Client: The target is a DUF3509 domain-containing protein from Pseudomonadaceae: MQFEYDNENLMMALELYKNKRIAIQLTCETGEPYSVLTTNIVDAVLADDEVCISDWNHPADLLEVVLASGRFEDTLAKRRTGFVDAPVWRIKCPELLAEIARLRS

The starting antibody Fv is: VH: QVQLVQSGAEVKKPGSSVKVSCKASGGLSDDDVIHWVRQAPGQGLEWMGGIKLLNDKTDYNQRFKGRVTITADESTSTAYMELSSLRSEDTAVYYCARSSLYGHSLNAMRYWGQGTLVTVSS VL: DIVMTQTPLSLSVTPGQPASISCRSSQSLQASKKIHSLHWYLQKPGQSPQLLIYFASNRYSGVPDRFSGSGSGTDFTLKISRVEAEDVGVYYCMQSHQTPHTFGQGTKLEIK

Here is the predicted structure of the unmutated complex.
């Protein structure tokens, strides 16, 4: 899953955390790590298609580009972790949802 | 203040195994990668492998070919490196080091343990 | 494996003078238009390595501004504008472009 940001071509790579929650990694074209979009708040209550976003670790304009793609919906909910609240996004992209189903099978 | 504290020096015989621990004061995060790097006396640094705490995926330097096992225990904030079938050339200081899966310093090892001397002699 | 070659292997510098260390990789370390997966570490005598520069040119927190990194592709340089006594030790470049991550041989910096 590819998108452009700041003259870079970035990829979304899906994995599962140990607790089977969705981890969304951003990588360079060459596969090297760029960032992890999500954060794993173990005791947070989430739907199966929801993720917590580590927005304190990312420029706001990066997050705006990702949301503007239509792949995610900001639910406007938050979950507390330490001293910050993580936004909760819902995954809308059919390709991402299919990959999640594959990882969970 | 983040610190990585390693277990103490060990003296081992050839053919045996050693397991070095690395405790992170302040805890381990799913976003962390723990690396193991060794340094033979008077020599340079050699990356042995690492563990991605997000899902415990490991990657090993093929030079060690199945002799290295890296694990982590999030509940105790401790990572481990076990080196088996020890040889005299495995005499070295073994370091753990910590990087992050996000930000502009990915795979750069920001925090290092104090090192653990492992001596292999008969 | 990516081979990292440092030059010089040893450097003796009068305090206050500049120093320059070269690191060359056997293949490109360019991960993106802006990112080169090349890092510099200093190991002071009797100490663990410490990060100086990440992604070729970014100073790590607390590193004095007399240290600078540059380069792209396969050719990278660490510069110290004015060497101080506390700068003695062995400098290593490291690539994180692919596993296994590999280090240069090290450059020993001494005060003359």
């Amino acid at each position: 899953m590819q998108f452009e940001y700041d003259n870079e071509n970035l990829m979304m790579a899906l994995e599962l955390y140990k607790n089977k929650r969705i981890a969304i990694q951003l990588t360079c074209e060459t596969g090297e790590p760029y960032s992890v979009l999500t954060t794993n708040i173990v005791d947070a209550v989430l739907a199966d298609d929801e993720v917590c976003i580590s927005d304190w670790n990312h420029p706001a304009d990066l997050l705006e580009v990702v949301l503007a793609s239509g792949r995610f919906e900001d639910t406007l909910a938050k979950r507390r972790t330490g001293f910050v609240d993580a936004p909760v996004w819902r995954i809308k992209c059919p390709e991402l949802l299919a990959e999640i189903a594959r990882l969970r099978s | 203040q983040v610190q990585l504290v390693q277990s103490g020096a060990e003296v081992k015989k050839p053919g045996s195994s050693v397991k070095v621990s690395c405790k992170a004061s302040g805890g381990l995060s799913d976003d962390d990668v723990i690396h193991w790097v060794r340094q033979a006396p008077g020599q340079g640094l050699e990356w042995m492998g690492g563990i991605k705490l997000l899902n415990d995926k490991t990657d090993y330097n093929q030079r060690f070919k199945g002799r290295v096992t890296i694990t982590a225990d999030e509940s105790t904030s401790t990572a481990y490196m076990e080196l088996s079938s020890l040889r005299s050339e495995d005499t070295a200081v073994y370091y753990c080091a910590r990087s992050s899966l996000y930000g502009h310093s990915l795979n750069a090892m920001r925090y290092w343990g104090q090192g653990t001397l492992v001596t292999v002699s008969s | 494996d990516i081979v990292m070659t440092q030059t010089p292997l040893s450097l003796s510098v009068t305090p206050g003078q500049p120093a320059s260390i070269s690191c060359r990789s056997s293949q490109s370390l360019q991960a993106s238009k802006k990112i080169h997966s090349l890092h510099w570490y200093l190991q002071k005598p009797g100490q663990s390595p410490q990060l100086l520069i990440y992604f070729a040119s970014n100073r790590y927190s607390g590193v004095p501004d007399r240290f600078s990194g540059s380069g792209s592709g396969t050719d990278f340089t660490l510069k110290i504008s004015r060497v101080e006594a506390e700068d003695v030790g062995v400098y290593y470049c490291m690539q994180s472009h692919q596993t296994p991550h590999t280090f240069g041989q090290g450059t020993k910096l001494e005060i003359k």

What does the site look like?

Consultant: All structures and outcomes here are computed, so the verdicts reflect predicted interface scores and not measured affinities. Antibody residues are marked HC or LC, for heavy or light chain, and numbered sequentially along each chain. Unmarked residues are the target's.

The site spans strands and loops. HC L54 lies against E15, Y17 and A23, while HC D56 and HC E74 form salt bridges with K18. CDR-H3 covers P33, Y34, V36 and N57, and CDR-L1 meets the acidic D6, E8 and E32.

Client: What does HC Y102A do?

Consultant: Predicted binding is improved, and this becomes the working design. The CDR-H3 tyrosine rests against N57, whereas alanine only grazes V36 and N57. HC L101 and HC N107 replace HC L106 against P33, so removing the ring may let the loop settle differently.

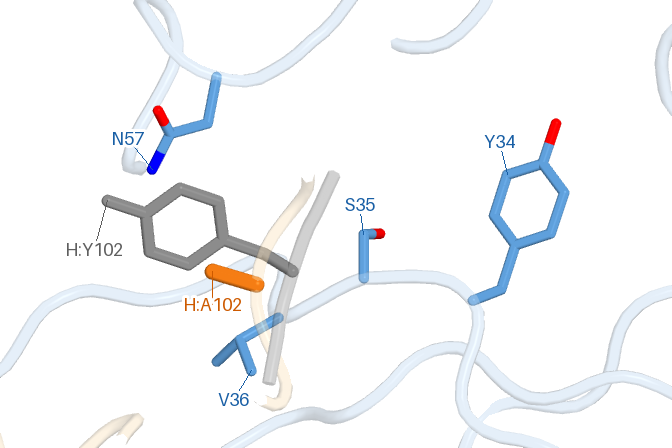
HC Y102A near V36 and N57, with the old side chain gray, the new one orange and target residues blue. In every panel, a dashed line is a polar contact in that particular model; the text counts only contacts that most of the models share.

Client: And HC G103L/L106P?

Consultant: Predicted binding is essentially unchanged, so neither is kept. At HC 103, glycine skims S35 and leucine skims Y34 and N57. Neither residue at HC 106 holds a steady contact, which may explain the indifference.

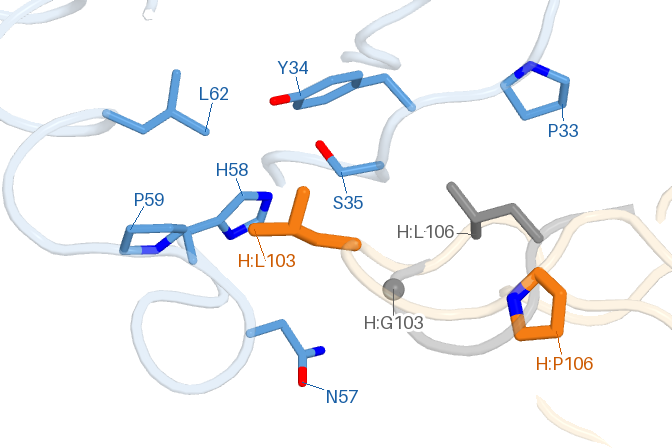
HC G103L/L106P with P33, Y34, S35 and N57.

Client: What about HC D30L?

Consultant: Computed binding goes down sharply. This CDR-H1 aspartate lies against Y17 and hydrogen-bonds to N40. Leucine does neither, merely brushing K18 and N40, which suggests that the spot needs a polar partner.

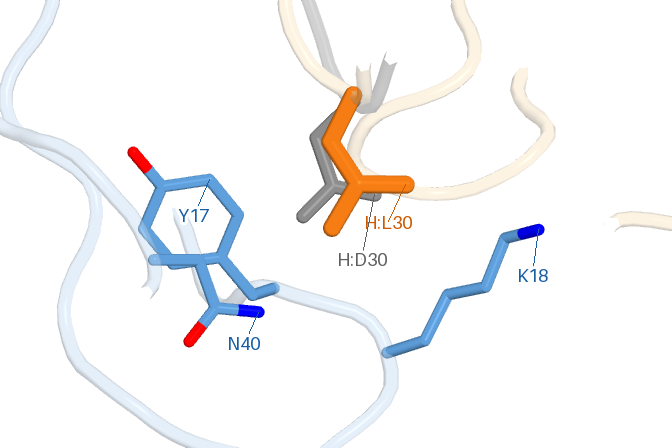
HC D30L with Y17, K18 and N40.

Client: How does HC L101G/LC S32H fare?

Consultant: It is far inferior by the score. In the working design, HC L101 contacts P33, while LC S32 hydrogen-bonds to E8 and touches C28. The mutant cannot be placed reliably on the target, so contacts cannot explain the drop or apportion blame.

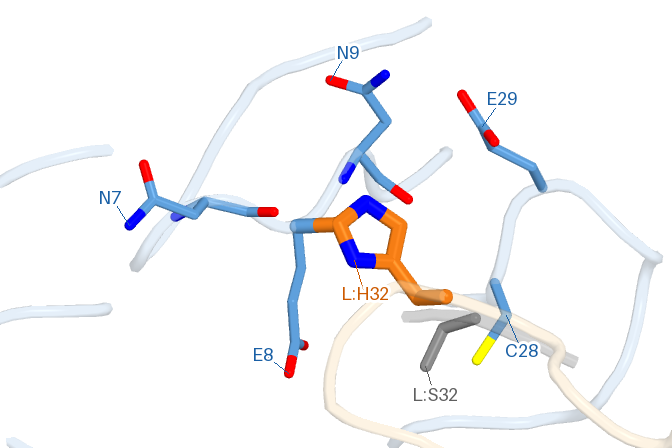
LC S32H with N7, E8 and C28.

Client: And HC D56N/LC S32F?

Consultant: That pair comes out behind in the prediction. Neutral asparagine gives up the salt bridge to K18. Phenylalanine trades serine's hydrogen bond to E8 for packing against E8, L10 and Y34. New bonds to K18 from HC D30 and HC L53 apparently fail to compensate.

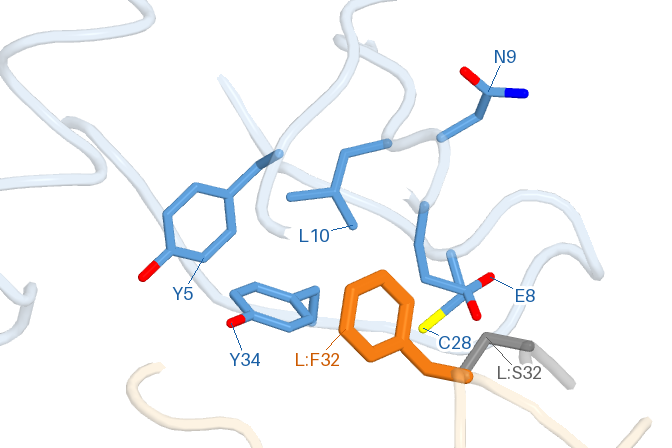
LC S32F with E8, L10, C28 and Y34.

Client: What happens with HC D56G?

Consultant: It is predicted to bind more weakly. Glycine loses both the packing and the salt bridge with K18. This single mutation supports the idea that a negative charge here suits the target's lysine.

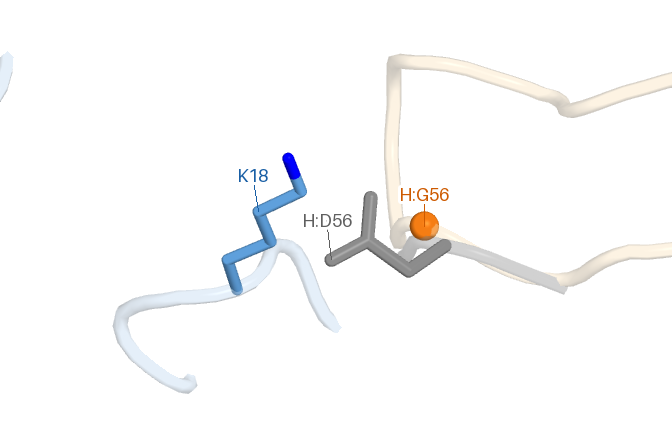
HC D56G beside K18.

Client: How about HC L54M/LC A31S?

Consultant: Computed binding goes up, and both join the working design. At HC 54, methionine keeps leucine's contact with Y17 and backbone bond to K18, but reaches Q25 and V36 instead of A23. Its flexible chain may fit these strands better. LC S31 retains the T30 backbone bond and E32 contact, dropping C28. HC H104 also gains a backbone bond with Y34. Neither mutation can take sole credit.

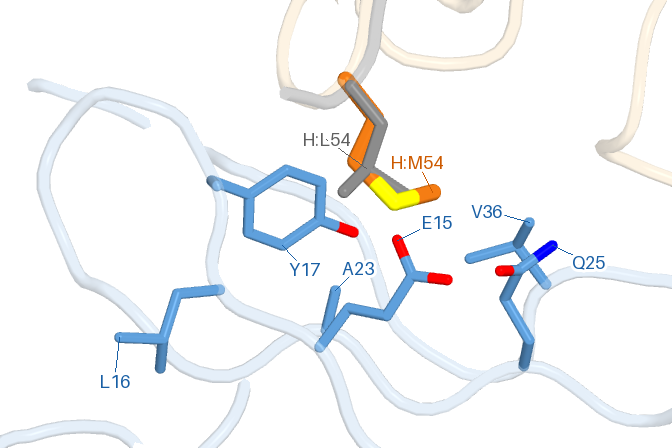
HC L54M with Y17, A23, Q25 and V36.

Client: What does LC S31A/S96N give?

Consultant: The score is about level, so the working design stands. Alanine regains C28 but loses the T30 bond, while LC 96 only grazes E32 with either residue. This hints that methionine drives the preceding gain, though the second mutation clouds the comparison.

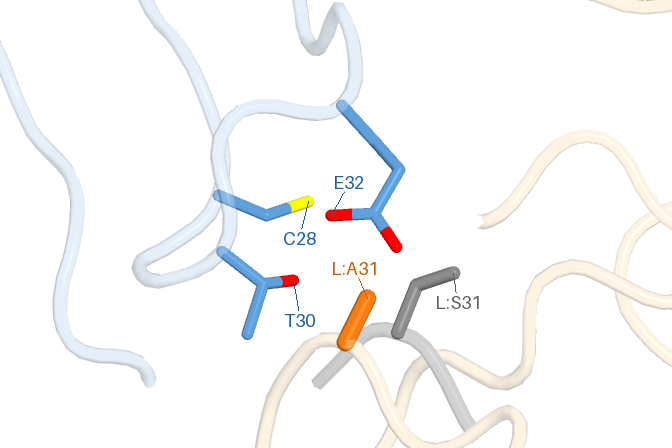
LC S31A with C28, T30 and E32.

Client: And HC M54F?

Consultant: Predicted binding is greatly reduced. A rigid ring may not fit where methionine lies among Y17, Q25 and V36, but the mutant has no trustworthy pose to confirm that.

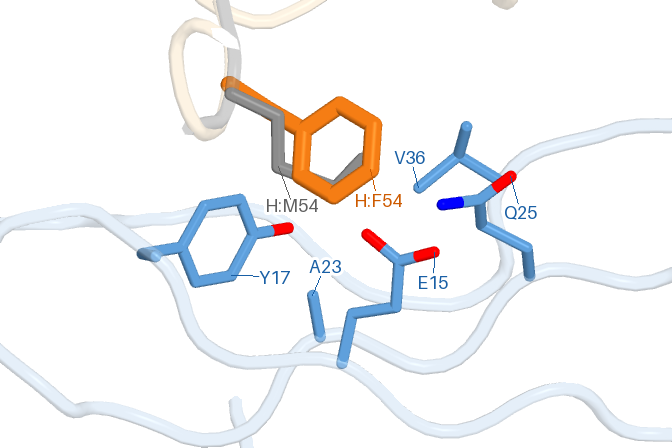
HC M54F with Y17, A23, Q25 and V36.

Client: What about HC M54V/A102N?

Consultant: It comes out far behind in the prediction. Valine keeps Y17 but loses Q25, V36 and the backbone bond to K18. Asparagine makes fuller contact than alanine, against V36 and N57, while HC H104 stops packing against Y34. Short reach at HC 54, extra bulk at HC 102, or both could be responsible.

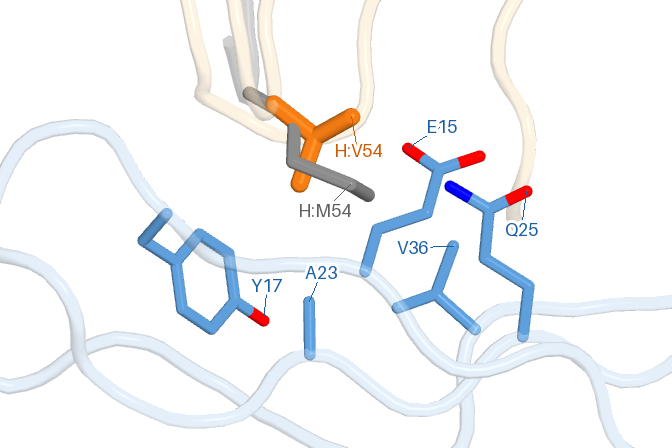
HC M54V with Y17, A23, Q25 and V36.

Client: And HC M54S?

Consultant: This mutant is predicted to bind much more weakly. Serine preserves the Y17 contact and K18 backbone bond but misses Q25 and V36, and HC H104 loses its hold on Y34. The position seems to need a longer, nonpolar side chain.

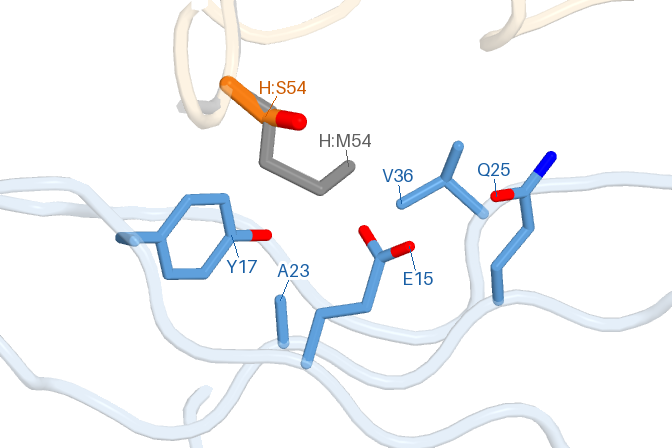
HC M54S with Y17, A23, Q25 and V36.

Client: What does LC K34H do?

Consultant: It is inferior by the score. Histidine retains the E8 contacts but loses lysine's salt bridge to D6 and hydrogen bond to that residue's backbone. Shorter and mostly uncharged, it probably suits this acidic loop less well.

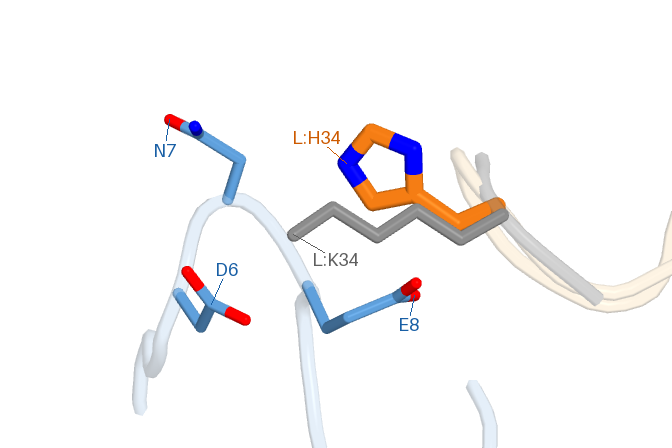
LC K34H with D6, N7 and E8.

Client: How does HC A102D/LC S31T compare?

Consultant: Computed binding drops steeply. Aspartate adds a hydrogen bond to N57, and threonine adds C28 to serine's contacts. However, the backbone bond between HC H104 and Y34 disappears. That loss may matter, but the contacts do not reveal which mutation is at fault.

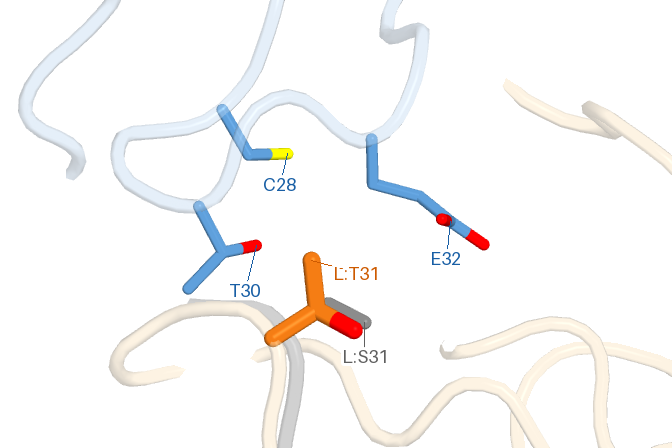
LC S31T with C28, T30 and E32.

Client: And HC N107A?

Consultant: The prediction hardly moves, and the mutation is not kept. Asparagine only brushes P33 in the working design, and alanine only brushes E32, so there seems little to lose.

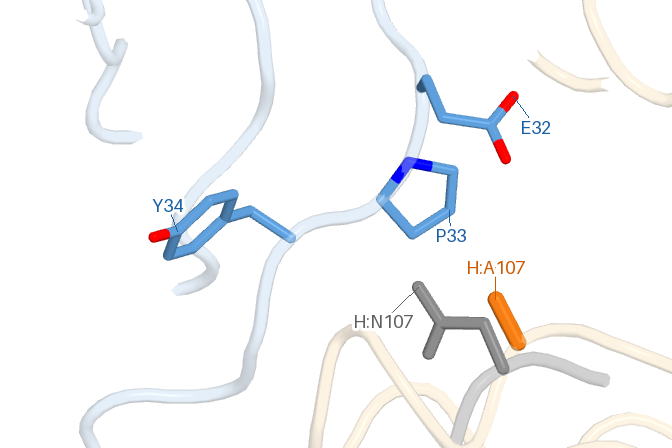
HC N107A with E32, P33 and Y34.

Client: What about LC S31T alone?

Consultant: Predicted binding is strongly reduced. Threonine keeps E32 and gains C28, but loses the backbone bond to T30. The bonds from LC K34 to the D6 backbone and from HC H104 to Y34 also go. Its extra methyl group may crowd the site, which could account for the drop with HC A102D/LC S31T too.

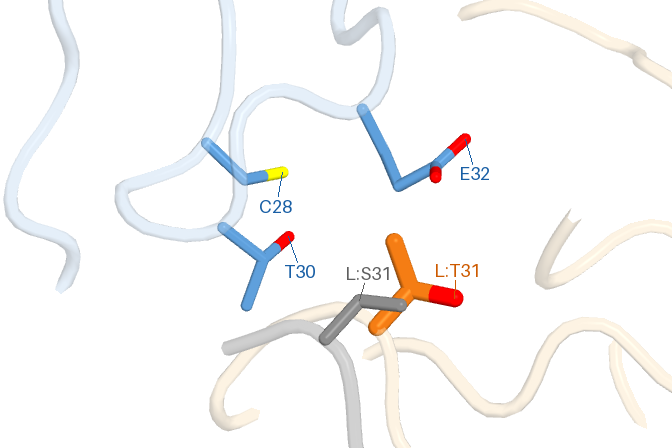
LC S31T beside C28, T30 and E32.

Client: And HC N55T?

Consultant: It roughly ties by the score, so asparagine stays. A hydrogen bond to E15 gives way to packing against the same residue, apparently an even trade.

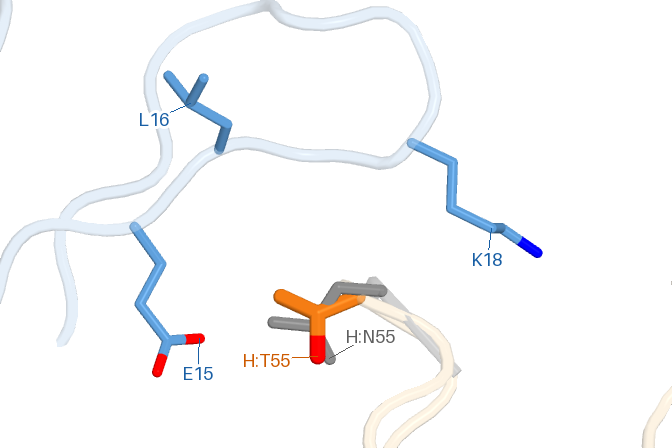
HC N55T with E15, L16 and K18.

Client: What does HC G103T do?

Consultant: It is predicted to bind more tightly and enters the working design. Glycine scarcely reaches Y34 and S35, whereas threonine rests against N57 in a helix. LC S31 also gains a hydrogen bond to E32. A compact side chain may fill a gap and steady CDR-H3, a benefit not seen with leucine alongside HC L106P.

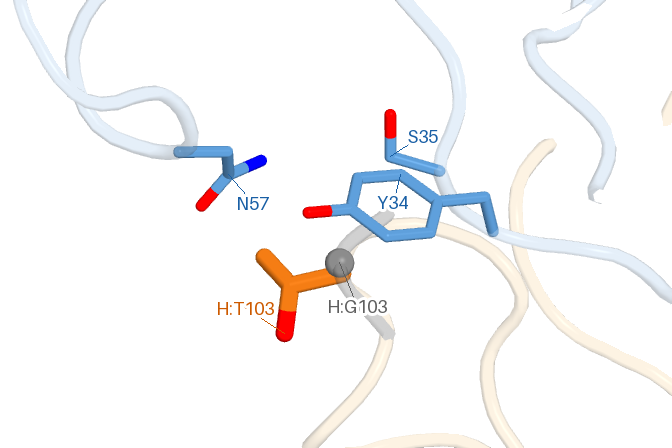
HC G103T with Y34, S35 and N57.

Client: Which design is best overall?

Consultant: The one carrying HC L54M/Y102A/G103T and LC A31S, which is far superior to the start by the score and has a confidently predicted interface: VH: QVQLVQSGAEVKKPGSSVKVSCKASGGLSDDDVIHWVRQAPGQGLEWMGGIKLMNDKTDYNQRFKGRVTITADESTSTAYMELSSLRSEDTAVYYCARSSLATHSLNAMRYWGQGTLVTVSS VL: DIVMTQTPLSLSVTPGQPASISCRSSQSLQSSKKIHSLHWYLQKPGQSPQLLIYFASNRYSGVPDRFSGSGSGTDFTLKISRVEAEDVGVYYCMQSHQTPHTFGQGTKLEIK

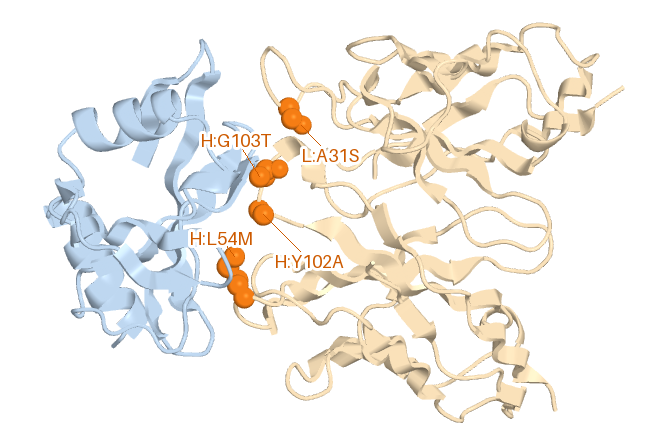
The whole complex, with the target pale blue, the binder pale orange and side chains differing from the start as orange spheres.

Client: So what does this target want from a binder?

Consultant: The predictions favor a long, flexible, nonpolar side chain at HC 54, with methionine lying against Y17, A23 and V36 in the best design. They also favor matched polar partners: HC D30 for N40, HC D56 for K18 and LC K34 for D6.

In CDR-H3, they prefer alanine at HC 102 and threonine at HC 103, with the loop's backbone bonding to the strand at Y34 and V36. In CDR-L1, LC 31 does best as serine or alanine. HC L101 and LC S32 look worth keeping, though that evidence comes only from paired mutations. HC 55 and HC 107 appear more tolerant.

For predicted binding, avoid aromatic or short side chains at HC 54, tyrosine at HC 102, branching at LC 31, and removing the charges at HC 30, HC 56 or LC 34.